Mutational analysis of a nanobody directed at a ParE-like toxin

The target is a protein from Halanaerobiales that contains a ParE-like toxin domain, of the kind found in bacterial type II toxin-antitoxin systems. The site comprises a strand near its amino terminus, a neighbouring strand and loop, and a helical surface where aliphatic side chains lie among charged ones.

The target sequence is: MSDYSIEIIHLIKNDLKKLKHQKEDAINQIISLENNPVKKSKSLSGILKGLRSFQFTLADGQYRAIFKILEDNKVYLLIIIGSRQNIYLEAKRRVKSLKKQVLI

The starting nanobody is: EVQLVESGGGLVQPGRSLTLSCAASGFNFRLSNMGWYRQAPGKQRELVAAISTREIYYADSVKGRFTISRDNAKNSIYLQMNSLRPEDTALYYCARLYEFASDDYAVWGQGTQVTVSS

Here is the predicted structure of the unmutated complex.
């Protein structure tokens, strides 16, 4: 039984929308983070310190879900981004929103 | 595998009460957002009430008459429905939600019928 629960919040709805018909596949893979999220992911550094990255594959390439594990084991999804994109540039673009949500 | 099993529906007269139950399994119930939705014949499914670890929501049409609650020890949510009206007639669904009060990517039970008739 999972010790964690995924939360999909306003911050990533546009990321999910951009996936179009691949959205359901992406969600199904990301939900697996409810089981062993630390083992399945890598810690991030710099501006993203305290966040984790889970890599997964869709029909058109590789993607990452950037998330934070809260003390009550909620898993907040913050960014969904293609692996070829620069995650730190995308995080800089979103820093104000991430800070407003008290997530970094 | 997520499973949601609703019960407690039935035929009742206007003004009477019913309690719906939903037993959940296959996910971390204590941390999850949950909801009750309903769908009347010919209408779209609508949110009735939602509950998270921090918040409760009620649709305006049921506020003051319906109460949502959860029992983490039994992995269950409930809907206490008082002062029932014919307009409350619908198939009532339990849902596991990934966002509070939103059915985006929700997982649904099979539903339990509530019929309010003279």
């Amino acid at each position: 039984m999972s010790d964690y629960s995924i939360e999909i919040i306003h911050l990533i709805k546009n990321d999910l929308k951009k996936l179009k018909h691949q959205k359901e596949d992406a969600i199904n893979q990301i939900i697996s983070l409810e089981n062993n999220p630390v083992k399945k992911s890598k810690s991030l550094s710099g501006i993203l310190k305290g966040l984790r990255s889970f890599q997964f594959t869709l029909a058109d390439g590789q993607y990452r879900a950037i998330f934070k594990i809260l003390e009550d084991n909620k898993v907040y999804l913050l960014i969904i981004i293609g692996s070829r994109q620069n995650i730190y540039l995308e995080a800089k673009r979103r820093v104000k929103s991430l800070k407003k949500q008290v997530l970094i | 595998e997520v499973q949601l099993v609703e019960s407690g529906g039935g035929l009742v007269q206007p003004g009477r009460s019913l309690t719906l139950s939903c037993a959940a399994s296959g996910f971390n119930f204590r941390l999850s957002n949950m909801g009750w939705y309903r769908q009347a014949p010919g209408k779209q499914r609508e949110l009735v009430a939602a509950i998270s670890t921090r918040e409760i929501y009620y649709a305006d049409s049921v506020k003051g008459r319906f109460t949502i609650s959860r029992d983490n020890a039994k992995n269950s949510i409930y809907l206490q429905m008082n002062s029932l009206r014919p307009e409350d007639t619908a198939l009532y669904y339990c849902a596991r939600l990934y966002e509070f009060a939103s059915d985006d990517y929700a997982v649904w039970g099979q539903g339990t019928q509530v019929t309010v008739s003279s």

All structures and binding effects described here are computational predictions, and none has been measured. Residues are numbered sequentially along each chain, without an antibody numbering scheme. Every mutation is in the nanobody, and each variant is compared with the parent sequence, meaning the best design up to that point.

The first variant changes Glu99 to Trp in CDR3, where the glutamate forms a salt bridge with target Lys13. Predicted affinity is much lower, and the nanobody can no longer be placed reliably on the target. The charge pair is lost, but the bulk of the indole ring may be the greater difficulty.

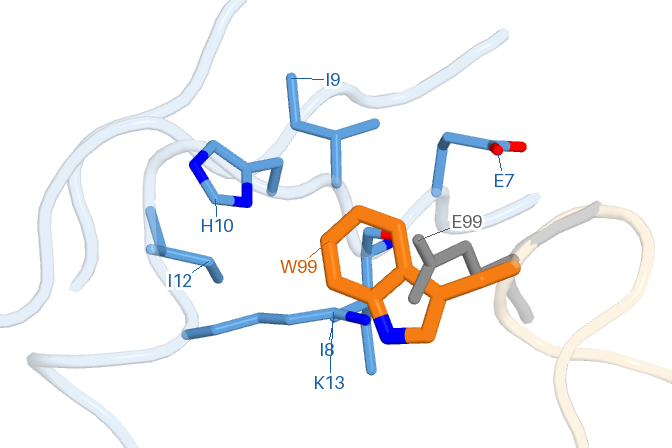
Glu99 to Trp, laid onto the parent pose near target Ile8, His10 and Lys13, with the old side chain in gray, the new one in orange and target residues in blue. Each close-up shows one of several predicted models, with close polar atoms joined by dashes; only those that persist from model to model count as bonds in the text.

Next door, Tyr98 rests against target Ile6, Ile8 and Ile31, and its backbone hydrogen bonds with that of Ile8. Changing Tyr98 to Phe gives a poorer predicted binder with an uncertain orientation. Only the hydroxyl is removed, which suggests that it contributes, although the parent's contacts do not show how.

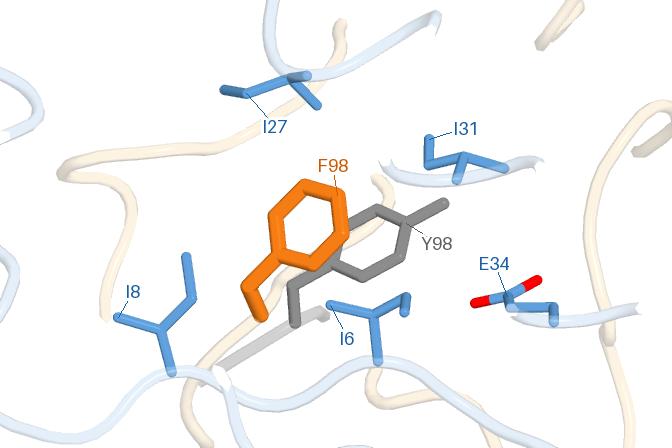
Tyr98 to Phe, beside target Ile6, Ile8, Ile31 and Glu34.

Tyr98 to Ile offers the same target isoleucines a branched aliphatic side chain. Predicted binding is weaker, and no well-defined complex emerges. Hydrophobicity alone therefore seems insufficient here, and the reach and polar tip of tyrosine may both matter.

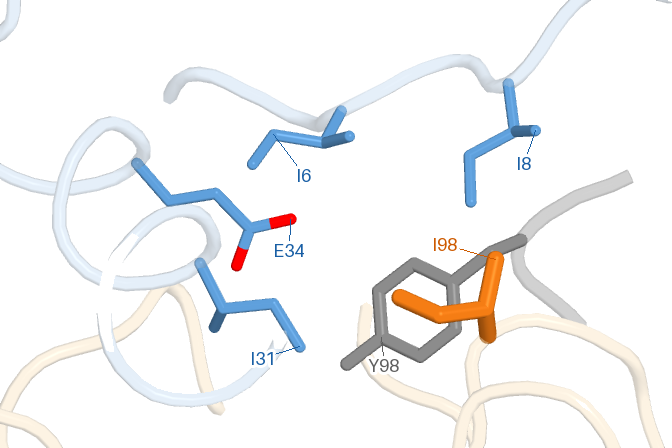
Tyr98 to Ile, with target Ile6, Ile8, Ile31 and Glu34.

In CDR1, Leu31 lies against target Ser5, Asp72 and Asn73, while its backbone hydrogen bonds to Lys74. With Leu31 to Lys, the modelled interface deteriorates and its geometry becomes doubtful. Lysine might seem a natural partner for Asp72, but it would also approach Lys74, and its flexible chain probably fills the space less well.

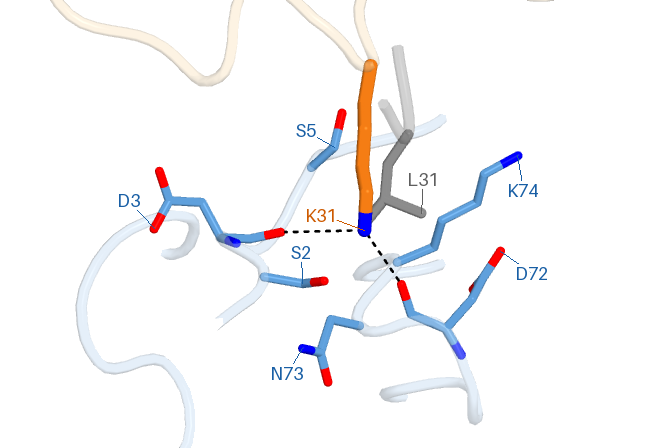
Leu31 to Lys, near target Ser5, Asp72, Asn73 and Lys74.

Asn28 to Phe replaces a CDR1 amide that hydrogen bonds to the backbone of target Asp3. This variant is expected to be a weaker binder, and its position on the target is unresolved. A phenyl ring cannot make that bond, which plausibly explains the loss.

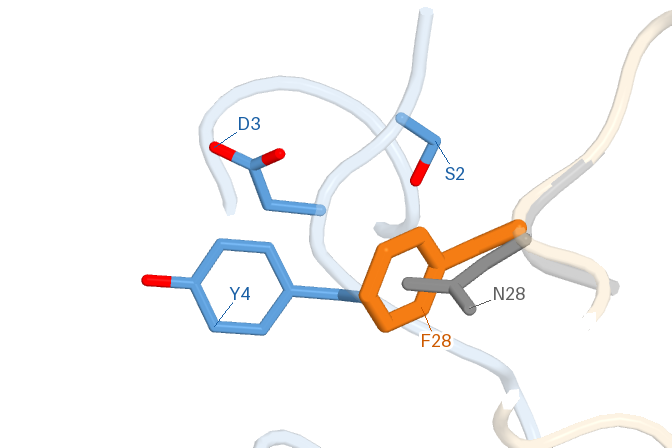
Asn28 to Phe, superimposed on the parent pose beside target Ser2, Asp3 and Tyr4.

Tyr105 of CDR3 sits among target Ile8, Leu16, Lys23 and Ile27, and Tyr105 to Gly removes its side chain entirely. Predicted binding is far weaker, with no dependable model of the complex. Glycine presumably leaves this largely hydrophobic patch uncovered and may also loosen the loop.

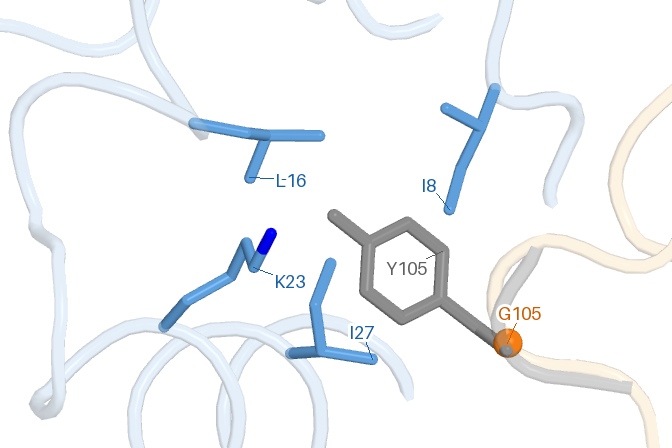
Tyr105 to Gly, laid onto the parent pose with target Ile8, Leu16, Lys23 and Ile27.

A double variant combines Glu99 to Asp, shortening the partner of target Lys13, with Tyr105 to Glu, at the patch around target Leu16 and Ile27. It is a much poorer predicted binder and has no clear binding mode. Burying a carboxylate among aliphatic groups is probably costly, but the two mutations cannot be judged separately.

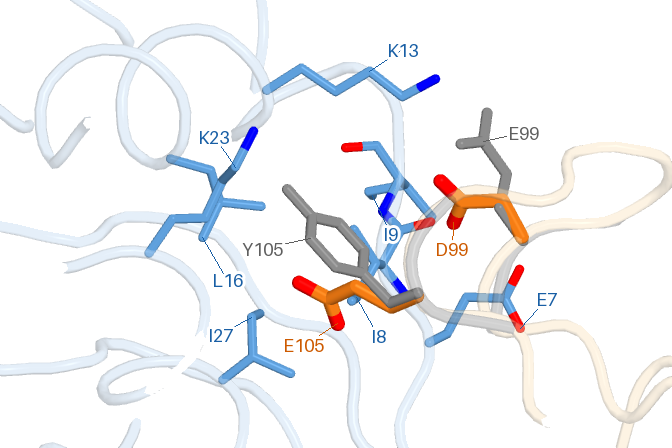
Glu99 to Asp and Tyr105 to Glu, overlaid on the parent pose near target Lys13, Leu16, Lys23 and Ile27.

Asp104 to Glu lengthens a CDR3 side chain that only grazes target Lys13. Predicted affinity is essentially unchanged, so the starting design remains the parent sequence. Glu104 forms a salt bridge with target Lys23, and nanobody Tyr105 gains a hydrogen bond to the same lysine. Such surface interactions compete with water, which may be why they bring no net benefit.

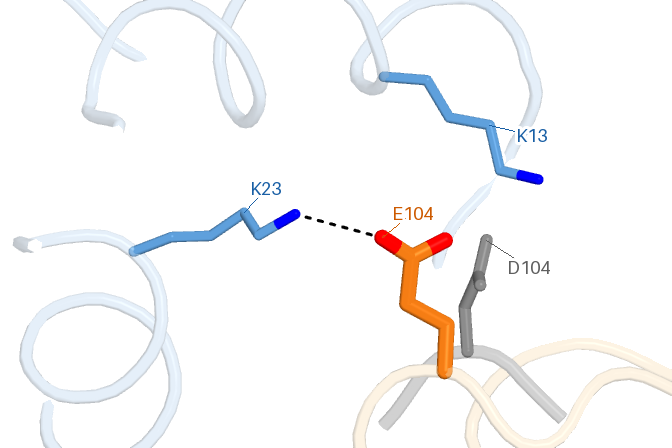
Asp104 to Glu, with target Lys13 and Lys23.

Asn28 to Tyr puts a ring bearing a hydroxyl where the amide meets the backbone of target Asp3. The modelled interface deteriorates sharply, leaving no trustworthy contacts to inspect. Tyrosine can donate a hydrogen bond, but its donor probably lies too far out to stand in for asparagine.

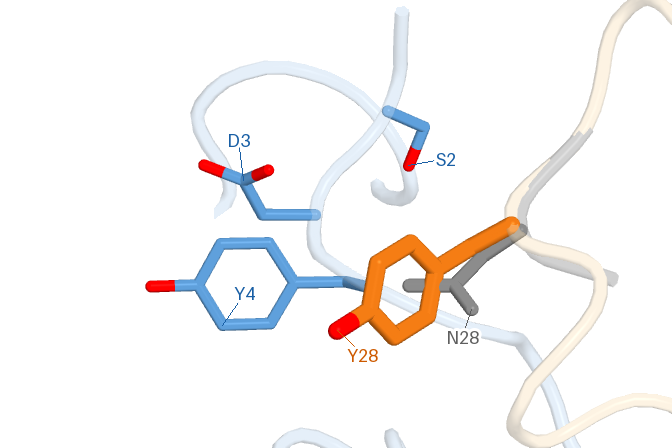
Asn28 to Tyr, laid onto the parent pose near target Ser2, Asp3 and Tyr4.

Leu31 to Tyr brings an aromatic ring to the contact with target Ser5, Asp72 and Asn73. Predicted affinity is far lower, and the arrangement of the two proteins is uncertain. A surface that accommodates leucine may have no room for a longer, rigid group.

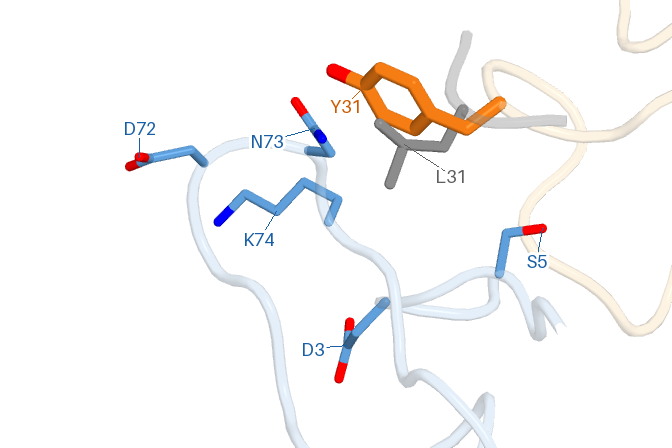
Leu31 to Tyr, beside target Ser5, Asp72, Asn73 and Lys74.

Another variant pairs Asn28 to Met with Arg96 to Thr. In the parent sequence, Asn28 bonds to the backbone of target Asp3, while Arg96 of CDR3 hydrogen bonds to target Ser5 and forms a salt bridge with Glu34. The result is expected to be a much weaker binder and cannot be positioned with confidence. Methionine lacks the amide, and threonine lacks both reach and charge, so either or both could be responsible.

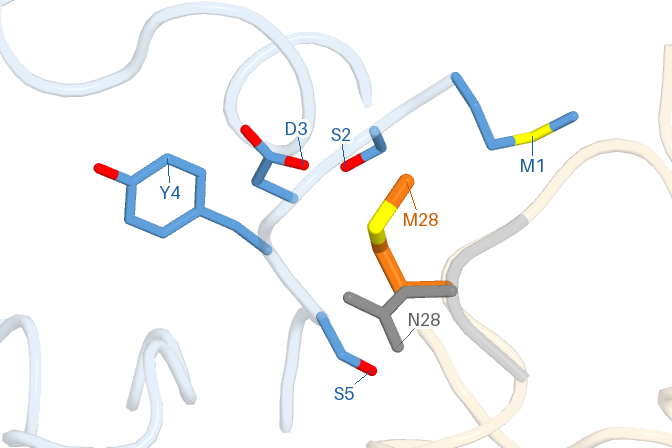
Asn28 to Met, superimposed on the parent pose beside target Met1 through Ser5.

Leu31 to Gly and Tyr105 to Phe together alter the residue lying against target Asp72 and Asn73 and the one covering target Leu16 and Ile27. Predicted binding is much weaker, without a convincing docked structure. Stripping away the leucine side chain is the more drastic chemical change, although this variant alone cannot apportion the loss.

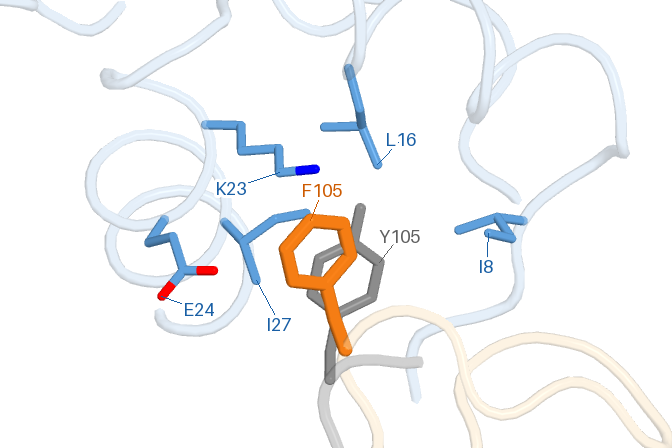
Tyr105 to Phe in the double variant, with target Ile8, Leu16, Lys23, Glu24 and Ile27.

Arg96 to Lys keeps a positive charge at the position that engages target Ser5 and Glu34. The variant is a poorer predicted binder, and its contacts cannot be assigned reliably. Charge is apparently only part of the requirement, since the broad guanidinium group can span partners that a single amine may not.

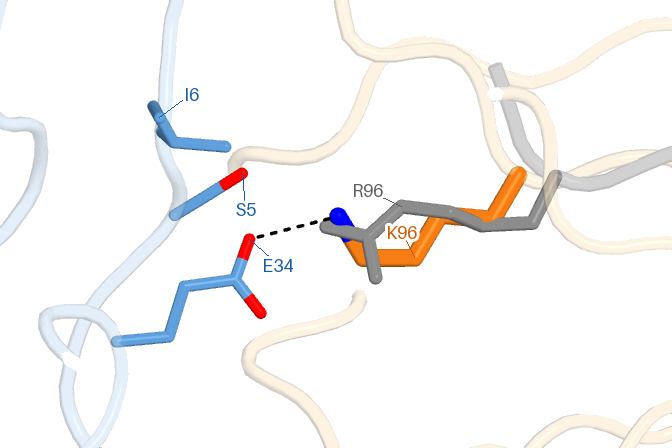
Arg96 to Lys, near target Ser5, Ile6 and Glu34.

Glu99 to Ile and Asp103 to Pro change two acidic CDR3 residues, the first paired with target Lys13 and the second without a persistent target contact. Predicted affinity is higher, and this variant becomes the parent sequence. Ile99 nestles against target Ile8, His10 and Lys13, Pro103 remains unengaged, and nanobody Tyr105 loses its packing against target Lys23. Compact nonpolar contact may more than repay the lost salt bridge, and proline may stiffen the loop, but neither mutation is tested alone.

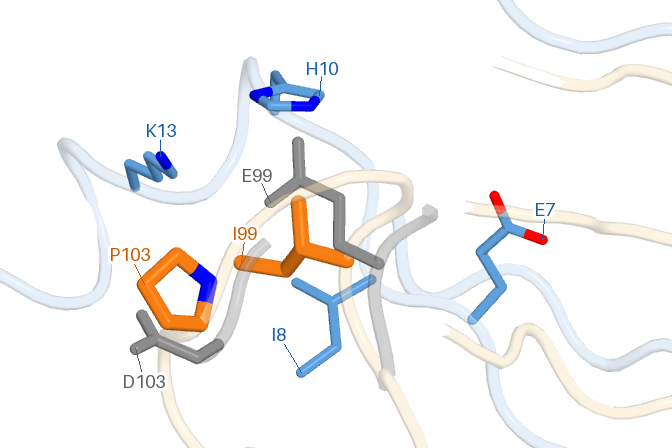
Glu99 to Ile and Asp103 to Pro, with target Glu7, Ile8, His10 and Lys13.

In this new parent sequence, Tyr105 touches target Leu16 and Ile27, and Tyr105 to Phe is now made by itself. The modelled interface improves, and the mutation is carried forward. Phe105 keeps those contacts and adds target Lys23 and Glu24, perhaps because the ring settles more closely without its hydroxyl. This points to Gly31 as the liability in the earlier double variant, though the backgrounds differ.

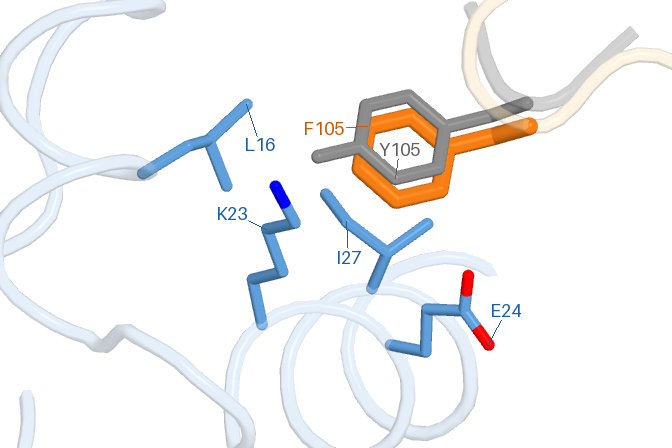
Tyr105 to Phe, among target Leu16, Lys23, Glu24 and Ile27.

Phe27 to Val, at a CDR1 position that merely brushes target Met1, is combined with Arg96 to Leu, at the contact with target Ser5 and Glu34. Predicted binding is far weaker, and the complex is poorly defined. Leucine cannot reproduce the polar interactions of arginine, while the smaller valine might disturb the shape of CDR1, and their shares in the loss are unknown.

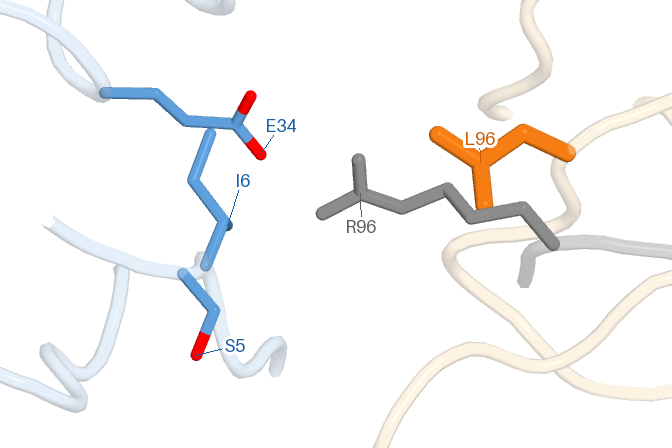
Arg96 to Leu, beside target Ser5, Ile6 and Glu34.

Ser102 to Thr adds a methyl group to a CDR3 residue in marginal contact with target His10 and Lys13. Predicted affinity is lower. Thr102 touches those residues just as lightly, but contacts shift elsewhere. Nanobody Leu31 loses its backbone hydrogen bond to target Lys74, and nanobody Asn33 loses its bonds to target Glu7 and Lys74. Arg54 of CDR2 also comes close to the like charge of that lysine, while Tyr98 of CDR3 gains packing against target Ile6. The branched side chain may shift how the nanobody sits, at the expense of its polar network.

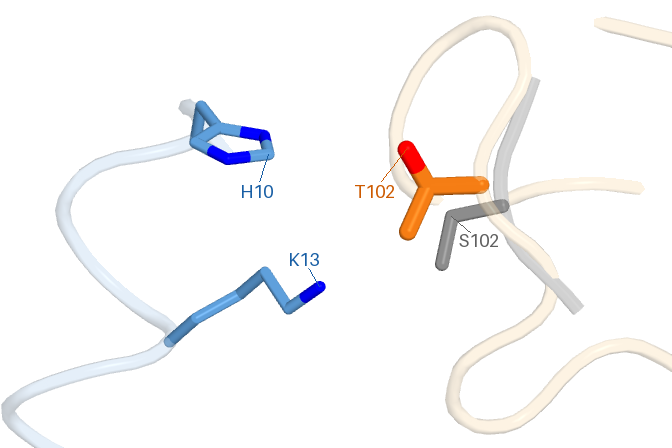
Ser102 to Thr, with target His10 and Lys13.

Phe100 to Trp enlarges a CDR3 residue whose backbone hydrogen bonds to target His10. This variant is expected to be a stronger binder and becomes the parent sequence. Trp100 makes the same backbone bond and nothing new, so the contacts do not explain the gain.

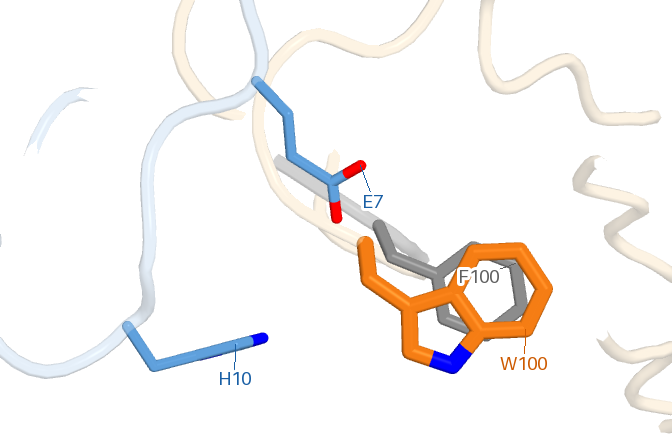
Phe100 to Trp, near target Glu7 and His10.

Leu31 to Asn places a polar side chain of similar size against target Ser5, Asp72 and Asn73. The modelled interface deteriorates greatly, and the mutation is not kept. Asn31 retains the backbone bond to target Lys74 and adds a hydrogen bond to the backbone of Asp72, but the leucine's packing is gone. Nanobody Asn28 also loses a bond to the backbone of target Ser2, while nanobody Tyr98 gains contact with target Ile6. Together with the lysine and tyrosine variants, this suggests that a close nonpolar fit matters more here than an extra hydrogen bond.

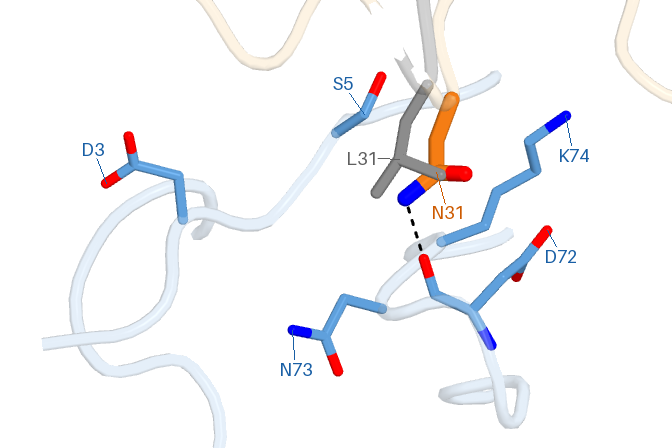
Leu31 to Asn, beside target Ser5, Asp72, Asn73 and Lys74.

The best design overall carries Glu99 to Ile, Phe100 to Trp, Asp103 to Pro and Tyr105 to Phe. It is a much better predicted binder than the starting nanobody, and its interface is modelled with moderate confidence.

Its sequence is: EVQLVESGGGLVQPGRSLTLSCAASGFNFRLSNMGWYRQAPGKQRELVAAISTREIYYADSVKGRFTISRDNAKNSIYLQMNSLRPEDTALYYCARLYIWASPDFAVWGQGTQVTVSS

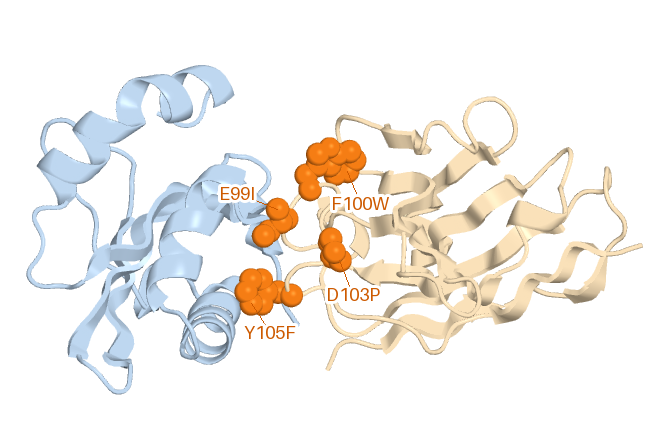
The whole final complex, with the target in pale blue, the nanobody in pale orange and the side chains that differ from the start as orange spheres.

The predictions favor a binder whose CDR3 covers the target's nonpolar surface with well-matched side chains. Tyrosine is preferred at position 98, against target Ile8 and Ile31, and phenylalanine at 105, over target Leu16 and Ile27. Isoleucine at 99, tested together with proline at 103, suits the surface around target Ile8, His10 and Lys13, and tryptophan is favored at 100 for reasons that remain unclear. Beside this region, the models favor Arg96 facing target Ser5 and Glu34, the small amide of Asn28 at the target's amino-terminal backbone, and Leu31 against the loop at target Asp72. Nanobody Ser32, Asn33 and Arg54 add hydrogen bonds along the strands, while Ser102 and Asp104 engage target Lys13.

The same predictions argue against aromatic rings at nanobody position 28, polar or bulky replacements at 31, tryptophan at 99, threonine at 102, removal of the ring at 105, and even conservative substitutes for Arg96 or Tyr98. On this target, an added salt bridge or hydrogen bond does not by itself raise predicted affinity, and the favored designs extend nonpolar packing while keeping the polar anchors at positions 28 and 96 in place.